How can a small helical protein grip a surface made largely of strands? This site on aldehyde-activating protein mixes oily side chains with polar groups, and a binder must cover the former while making up for any water it strips from the latter. All structures and outcomes here are a model's predictions, not measurements.

Target: MSNNLYARAECGCGAVALLVAGEPEAIDTRLGLAWWPETALQLTQGADWLELTDEWRGEHRLRVESCRRCGDRLMVSRDGWVETTLEWVERLGLEVSSLSTSQALREDFGHERPGD

Starting binder: MRAKREVMALIAEFVFEDGGFSVEEFKRLNGDMRQVRTVEELRRVAEDALDIIREGVSDPRAKRELAKLRARIRRIIAEAAQ

Computed backbone of the complex, before any changes:
């Protein structure tokens, strides 16, 4: 069925799994990224394997969730939003070609600095 | 609390396998669970979600699995209340 409302995502070793609901709110094909409301993603397996770290991109503090077993980054979070790679979205089998980018989300996740 | 994480994961797995929730209903539940702080809040949020799922499930096998899910969730909540 090509009209699946939910997808299962796993880290590379299979220790951590997420349920992903719906489609991303926005994408950016140049940066290879996608953004989701945090309520669209739910850990279903492997809480004991999740590692939470902080990452700074300029002035923005981001929360990174990775599998401590294999090292895969799964989610980067800020202010109710989650960033994933676009490759990750494609591996889930989602059709996202009609989605727009979001300058606000790019900026909130620290991807474009003014020319300094 | 561990109990809300376990309950939410079980509901998510059921919804993935057997349906009963729209994407918007799933997101609303996920948001509500993030705000849960007490066992009594967990019970209310979980039971309300299960009632909604019950109304959306028509397959007899899925109904049997939903009954098992509710019993398991009630056990988790009861243990957390001790």
């Amino acid at each position: 069925m090509s009209n699946n409302l939910y997808a299962r995502a796993e880290c590379g070793c299979g220790a951590v799994a997420l349920l992903v609901a719906g489609e991303p709110e926005a994408i950016d094909t140049r940066l290879g990224l996608a953004w989701w409301p945090e309520t669209a993603l739910q850990l279903t397996q492997g809480a004991d394997w999740l590692e939470l770290t902080d990452e700074w991109r300029g002035e923005h503090r981001l929360r990174v969730e990775s599998c401590r077993r294999c090292g895969d980054r799964l989610m980067v979070s800020r202010d109710g939003w989650v960033e994933t790679t676009l490759e990750w979205v494609e591996r889930l089998g989602l059709e996202v070609s009609s989605l727009s980018t979001s300058q606000a989300l790019r900026e909130d996740f620290g991807h474009e600095r003014p020319g300094d | 609390m561990r109990a809300k994480r376990e309950v939410m994961a079980l509901i998510a797995e059921f919804v993935f396998e057997d349906g009963g929730f729209s994407v918007e209903e799933f997101k609303r539940l996920n948001g509500d669970m993030r705000q849960v702080r007490t066992v009594e809040e967990l019970r209310r949020v979980a039971e309300d979600a299960l009632d909604i799922i019950r109304e959306g499930v028509s397959d007899p096998r899925a109904k049997r699995e939903l009954a098992k899910l509710r019993a398991r969730i009630r056990r988790i909540i009861a243990e957390a209340a001790q």

Replacements are always in the binder, and the residues they touch belong to the target. Each step starts from the running best, initially the starting binder, and only improvements carry forward.

Q: A12->T replaces a first-helix alanine that grazes target L19, Q42 and T44. Does predicted binding get better or worse?

A: Worse, most likely. Threonine presses more closely on all three, so added contact is not automatically useful. Its branched, polar side chain may fit poorly here, and it generally suits helices less than alanine does.

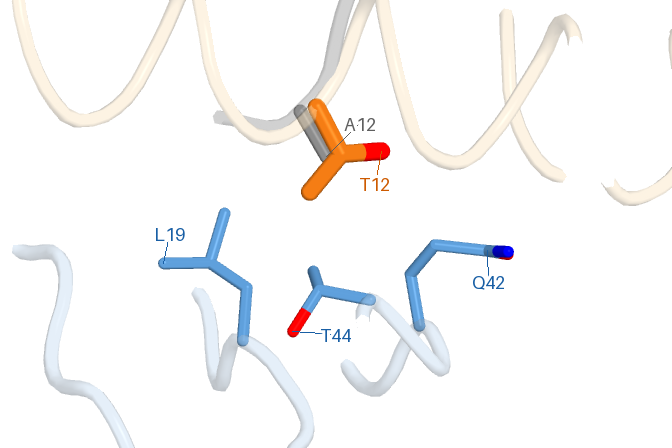
A12->T beside target L19, Q42 and T44, with the old side chain gray, the new one orange and target residues blue. Each close-up shows one of several predicted models, with close polar atoms joined by dashes; some don't hold up in repeat predictions, and the text doesn't count them.

Q: F26->W enlarges a second-helix ring lying against target Y6, L19, A21 and Q42. Is the variant better, worse or the same as the running best?

A: Far worse, by prediction. No reliable bound arrangement emerges, suggesting that tryptophan's double ring is too large for this mostly hydrophobic patch.

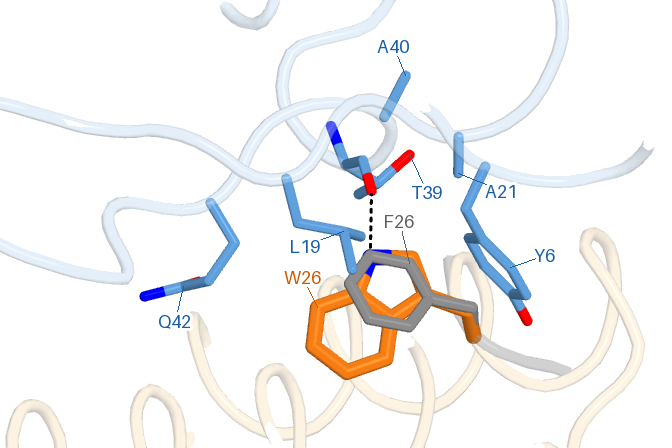
F26->W among target Y6, L19, A21 and Q42.

Q: V23->P changes a valine at the start of the second helix, touching target L5, A21 and G22. Is this a stronger binder?

A: Yes, it is predicted to be stronger, and becomes the running best. Proline keeps L5 and A21 but loses G22, while binder A9 leaves target T44. These contacts do not explain the gain; proline's rigid ring may steady the helix's first turn.

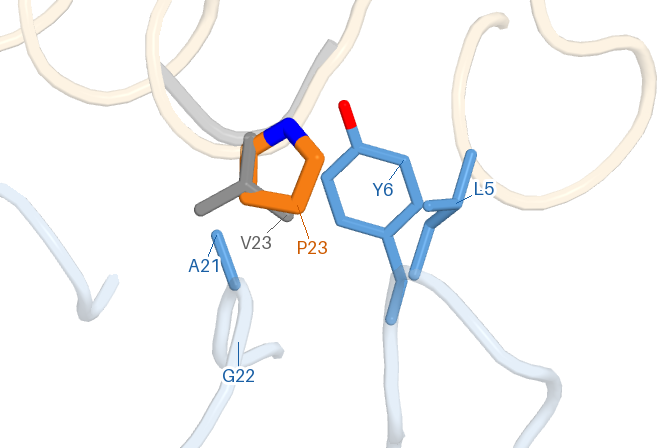
V23->P near target L5, Y6, A21 and G22.

Q: E13->L + F21->M + D59->S alters a first-helix glutamate touching target T44, a loop residue whose backbone hydrogen-bonds to target Y6, and a loop residue without steady contact. Which way does predicted binding move?

A: It most likely improves, and all three carry forward. The contacts stay the same. Leucine may suit the methyl group of target T44 better than glutamate does, but no replacement can be credited alone.

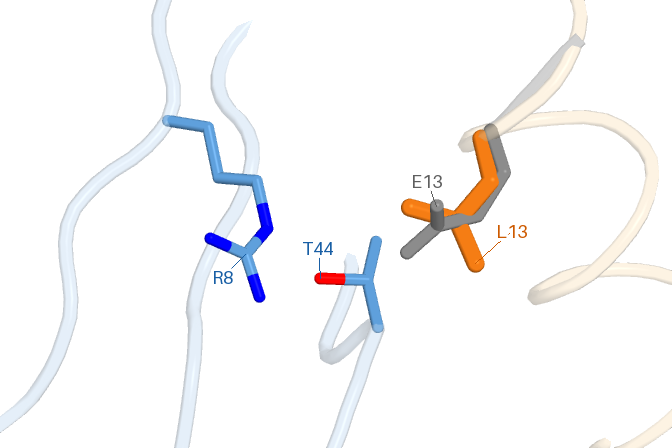
E13->L beside target R8 and T44.

Q: R5->E + K27->E + R34->K changes three positive residues. R5, in the first helix, touches target A47; in the second, K27 meets target A21, T39 and A40, and R34 forms a salt bridge with target E38. Better, worse or the same?

A: Much worse in the model. Binder E5 only brushes Q42, E27 loses A21, and K34 touches E38 without the salt bridge. Lost packing and less favorable charge could both contribute.

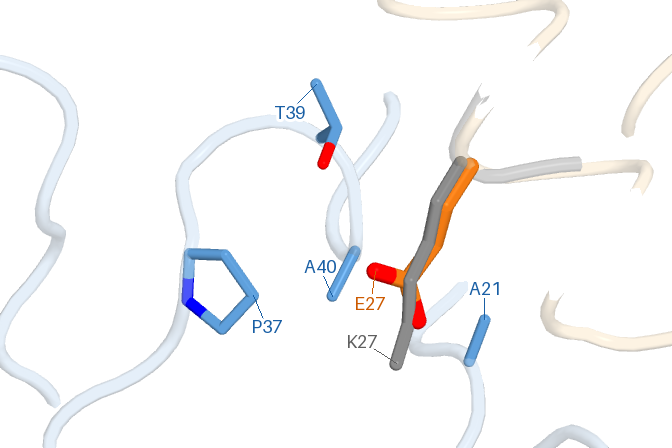
K27->E near target A21, P37, T39 and A40.

Q: F26->L + N30->G + G31->D changes the ring on the hydrophobic patch, an asparagine hydrogen-bonded to the backbone of target T39 and L41, and a glycine skimming T39, all in the second helix. Is binding expected to be stronger?

A: No, it is expected to be far weaker, and the binder cannot be placed with confidence. Glycine has no side chain to make those bonds and may loosen the helix, while leucine offers less surface than phenylalanine.

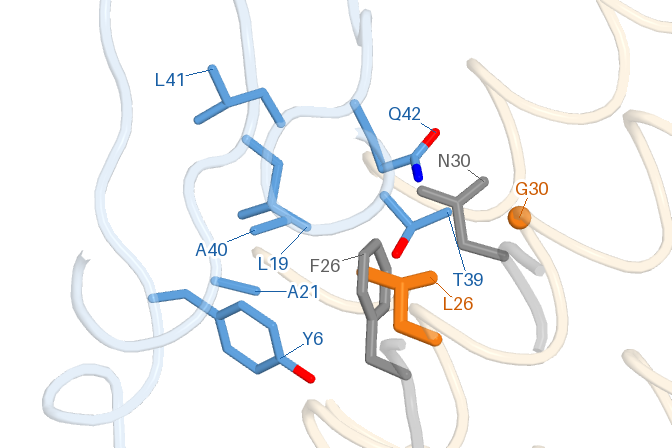
F26->L + N30->G with target Y6, L19, T39 and L41.

Q: F26->Y + K27->Q + N30->R alters that same ring, the lysine on target A21, T39 and A40, and the asparagine bonded to the target backbone. Does predicted binding rise or fall?

A: It most likely falls sharply, leaving no trustworthy complex. The added hydroxyl or the long arginine may crowd the interface, though the effects cannot be separated.

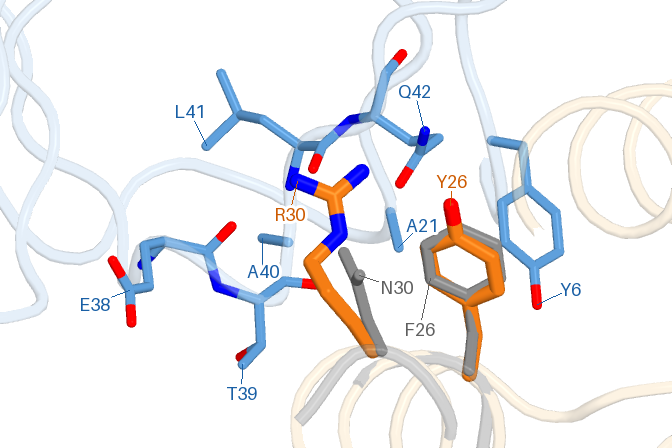
N30->R + F26->Y overlaid on the earlier design's pose, near target Y6, T39, L41 and Q42.

Q: R5->Y + M8->L + P23->M replaces first-helix contacts with target A47 and Q42, along with the proline on target L5. How does this compare with the running best?

A: It is computed to be far worse. The binder's placement is uncertain, so contacts offer no explanation. Losing proline's rigidity is one possible cost.

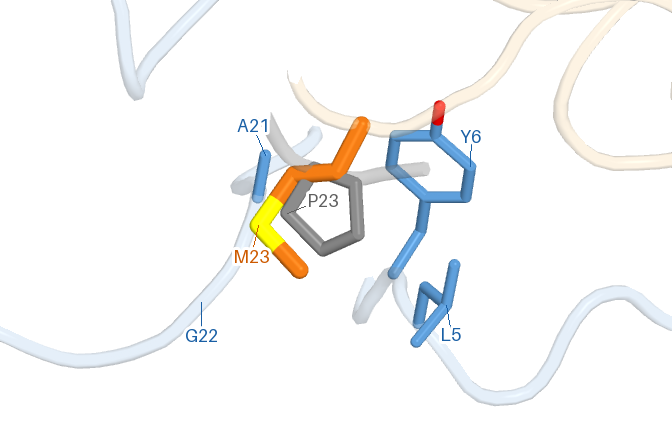
P23->M beside target L5, Y6, A21 and G22.

Q: M8->N + P23->L + K27->Q changes the methionine on target Q42, the proline on L5, and the lysine on A21, T39 and A40. Is this a tighter binder?

A: No, it is predicted to be much weaker, with no dependable pose. A shorter side chain at position 8, a freer backbone at 23 and a lost charge at 27 could each play a part.

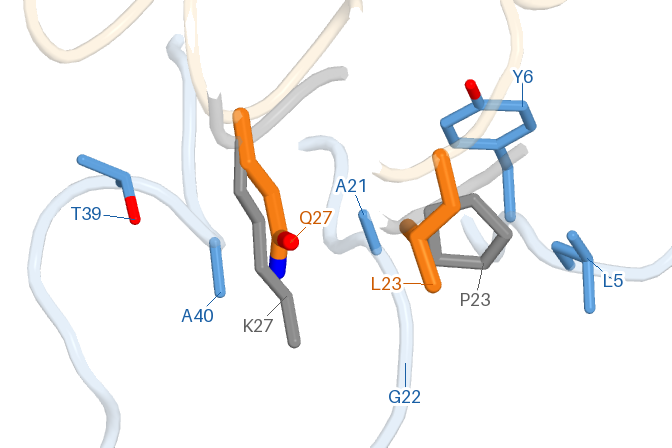
P23->L + K27->Q near target L5, A21, T39 and A40.

Q: L13->Y + F16->Y + F26->L alters the leucine on target T44, a first-helix ring on target Y6, A7, R8 and L19, and the ring on Y6, L19, A21 and Q42. Does modelled binding get better or worse?

A: Far worse, most likely. Binder Y13 adds target R8, and N30 gains a hydrogen bond to Q42, among other new contacts. However, Y16 loses A7, L26 loses L19 and A21, and R5 leaves A47. Perhaps the gains cannot offset poorer coverage of the hydrophobic patch.

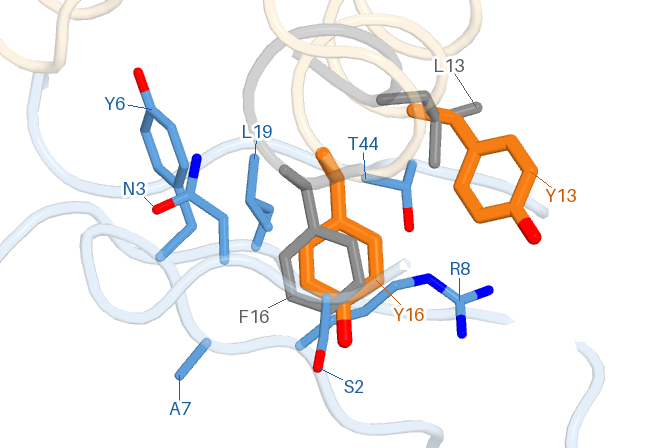
F16->Y + L13->Y with target Y6, A7, R8, L19 and T44.

Q: M8->Q + F26->E + K27->Y replaces the methionine on target Q42, the ring on the hydrophobic patch, and the lysine on target A21, T39 and A40. Is the variant better, worse or unchanged?

A: The prediction is far worse, and the binder sits differently. Its Q8 meets target G22 and E23, E26 meets L5, and Y27 grazes M1 and S2. Burying a charge against oily groups is costly, which may drive the shift.

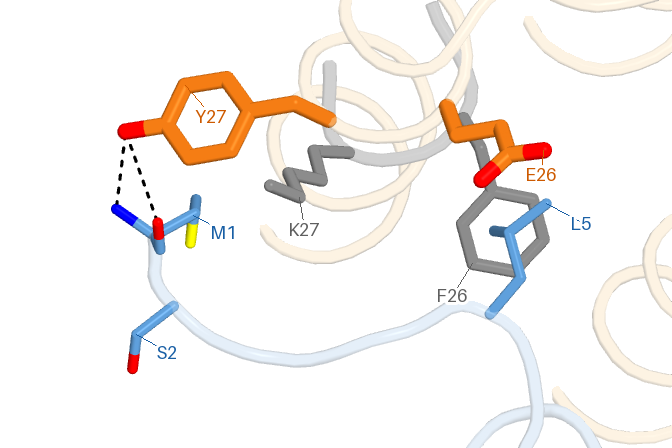
F26->E + K27->Y near target M1, S2 and L5, with the earlier binder overlaid on the variant's pose.

Q: F16->L + K27->R + G31->Y changes the ring on target Y6, A7, R8 and L19, the lysine on A21, T39 and A40, and the glycine skimming T39. Is this a stronger binder?

A: Yes, stronger in the model, and all three carry forward. Binder R27 keeps lysine's contacts and hydrogen-bonds to the backbone of target A21 and E23. L16 retains only L19, and Y31 merely brushes T39. Binder A12 settles against L19 and P23 against Y6 and G22, while F26 loses A21. The new bonds and slight repacking plausibly help, but no replacement is isolated.

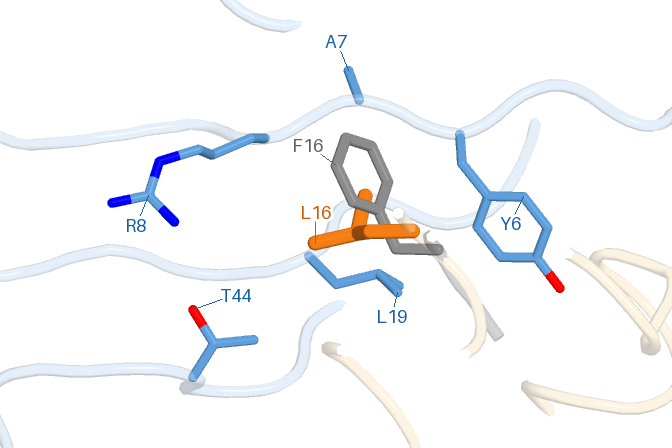
F16->L beside target Y6, A7, R8 and L19.

Q: M8->R puts a charge in place of the methionine resting on target Q42. Does predicted binding improve or decline?

A: It most likely declines. The new arginine hydrogen-bonds to Q42, but binder N30 loses its bond to L41 and R27 no longer packs against A21. Making one hydrogen bond seems to disturb more useful interactions elsewhere.

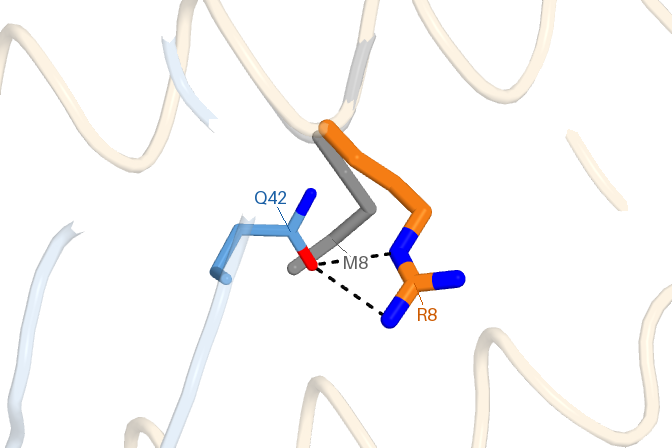
M8->R beside target Q42.

Q: P23->V + F26->Y + N30->K alters the proline now on target N3, L5, Y6, A21 and G22, the ring on Y6, L19 and Q42, and the asparagine bonded to T39 and L41. Better, worse or the same?

A: Far worse, as computed. Binder V23 loses N3, Y26 trades Q42 for A21, and K30 hydrogen-bonds to Q42 instead of the target backbone. Lysine can only donate hydrogen bonds, so it probably cannot stand in for an amide that also accepts them.

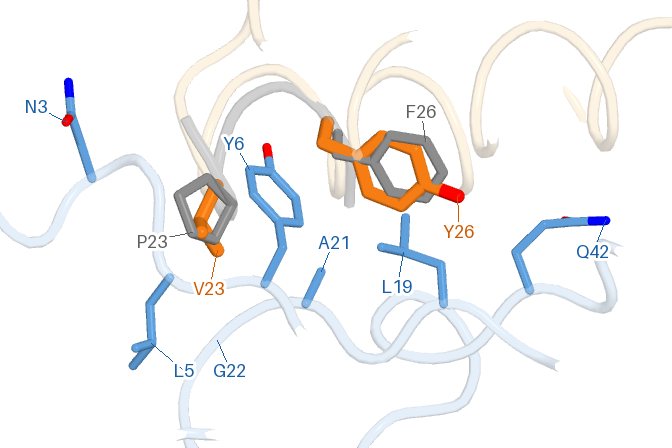
P23->V + F26->Y with target N3, L5, Y6, L19, A21 and Q42.

Q: M21->L + N30->Y + R34->D changes the loop residue backbone-bonded to target Y6, the asparagine bonded to T39 and L41, and the arginine paired with E38. Is binding predicted to strengthen?

A: No, it is predicted to weaken greatly, and no convincing complex forms. Tyrosine may be too bulky for asparagine's place, and aspartate would likely repel target E38.

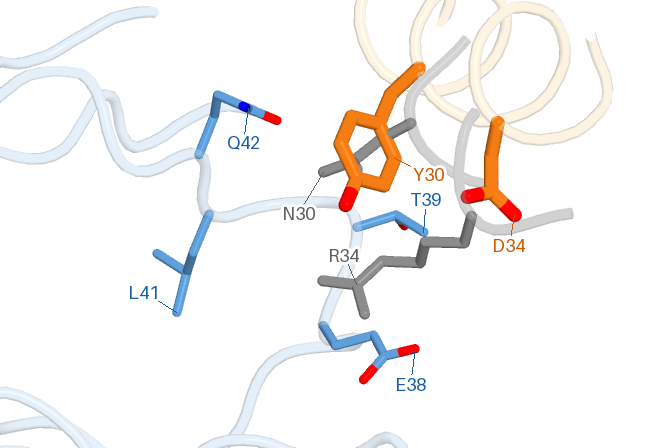
N30->Y + R34->D near target E38, T39, L41 and Q42.

Q: M8->R + L16->Y + R27->K replaces the methionine on target Q42, the leucine on L19, and the arginine bonded to A21 and E23. Does computed binding get better or worse?

A: Much worse, most likely. The new arginine bonds to Q42, and Y16 reaches target Y6, A7 and R8 as well as L19. Yet K27 lacks the backbone bonds, and binder A12 and P23 lose packing. M8->R was less damaging alone, so the larger ring, the lysine or both probably add to the cost.

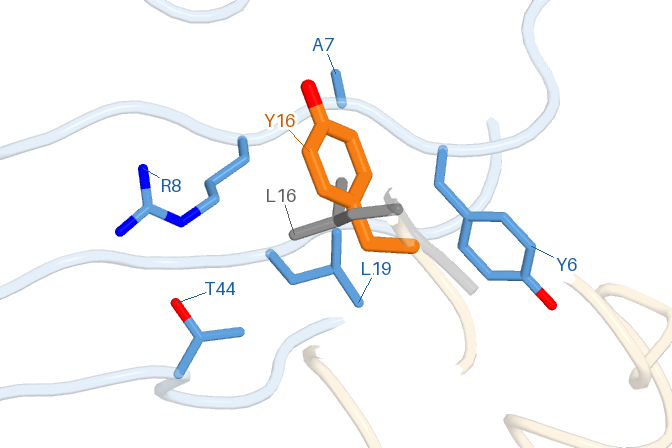
L16->Y beside target Y6, A7, R8 and L19.

Q: P23->V + F26->Y + N30->D changes the proline on target N3, L5, Y6, A21 and G22, the ring on Y6, L19 and Q42, and the asparagine bonded to T39 and L41. How does it rank against the running best?

A: Far worse, by prediction. Binder V23 and R34 gain hydrogen bonds to target Y6 and E38 respectively, and Y26 swaps Q42 for A21. D30 touches T39 but loses the backbone bonds. Aspartate matches asparagine's size yet lacks its donor group, suggesting that size is not enough, though the other replacements may share the blame.

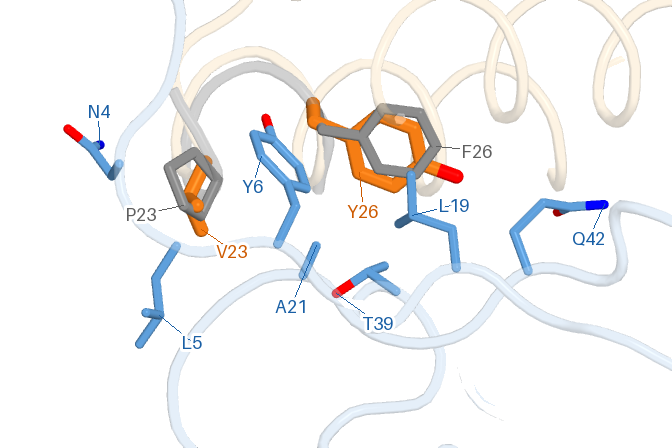
P23->V + F26->Y with target N4, L5, Y6, L19, A21 and Q42.

The best design overall carries V23->P + E13->L + F21->M + D59->S + F16->L + K27->R + G31->Y and is predicted to bind far better than the start, with a confidently modelled interface.

Final binder: MRAKREVMALIALFVLEDGGMSPEEFRRLNYDMRQVRTVEELRRVAEDALDIIREGVSSPRAKRELAKLRARIRRIIAEAAQ

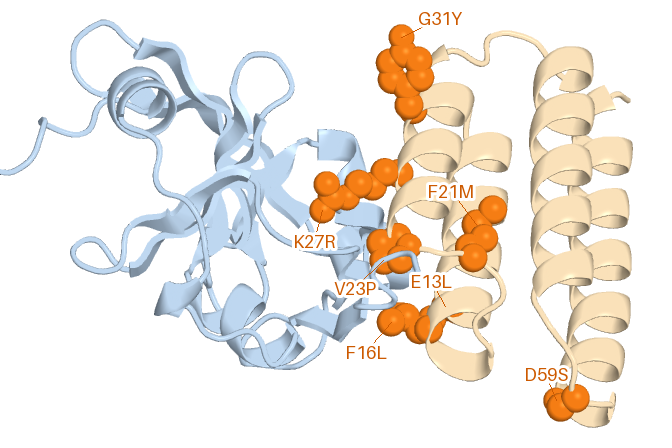
The final complex, with the target pale blue, the binder pale orange and side chains that differ from the start as orange spheres.

The predictions favor snug nonpolar packing bordered by hydrogen bonds to the target backbone. On the binder's second helix, that means proline at 23 against target L5 and A21, phenylalanine at 26 over Y6 and L19, arginine at 27 bonding to A21 and E23, asparagine at 30 bonding to T39 and L41, and arginine at 34 pairing with E38. On the first helix, they favor methionine at 8, a small alanine at 12 and leucines at 13 and 16, while the connecting loop holds target Y6 through its backbone. Only positions 8, 12, 23 and 26 are tested singly, so the other preferences are less certain.

The predictions argue against tryptophan at 26, threonine at 12 and arginine at 8, and against every combination tried that replaces binder F26, N30 or R34. An extra contact is a doubtful bargain when it costs the backbone hydrogen bonds made by binder R27 or N30.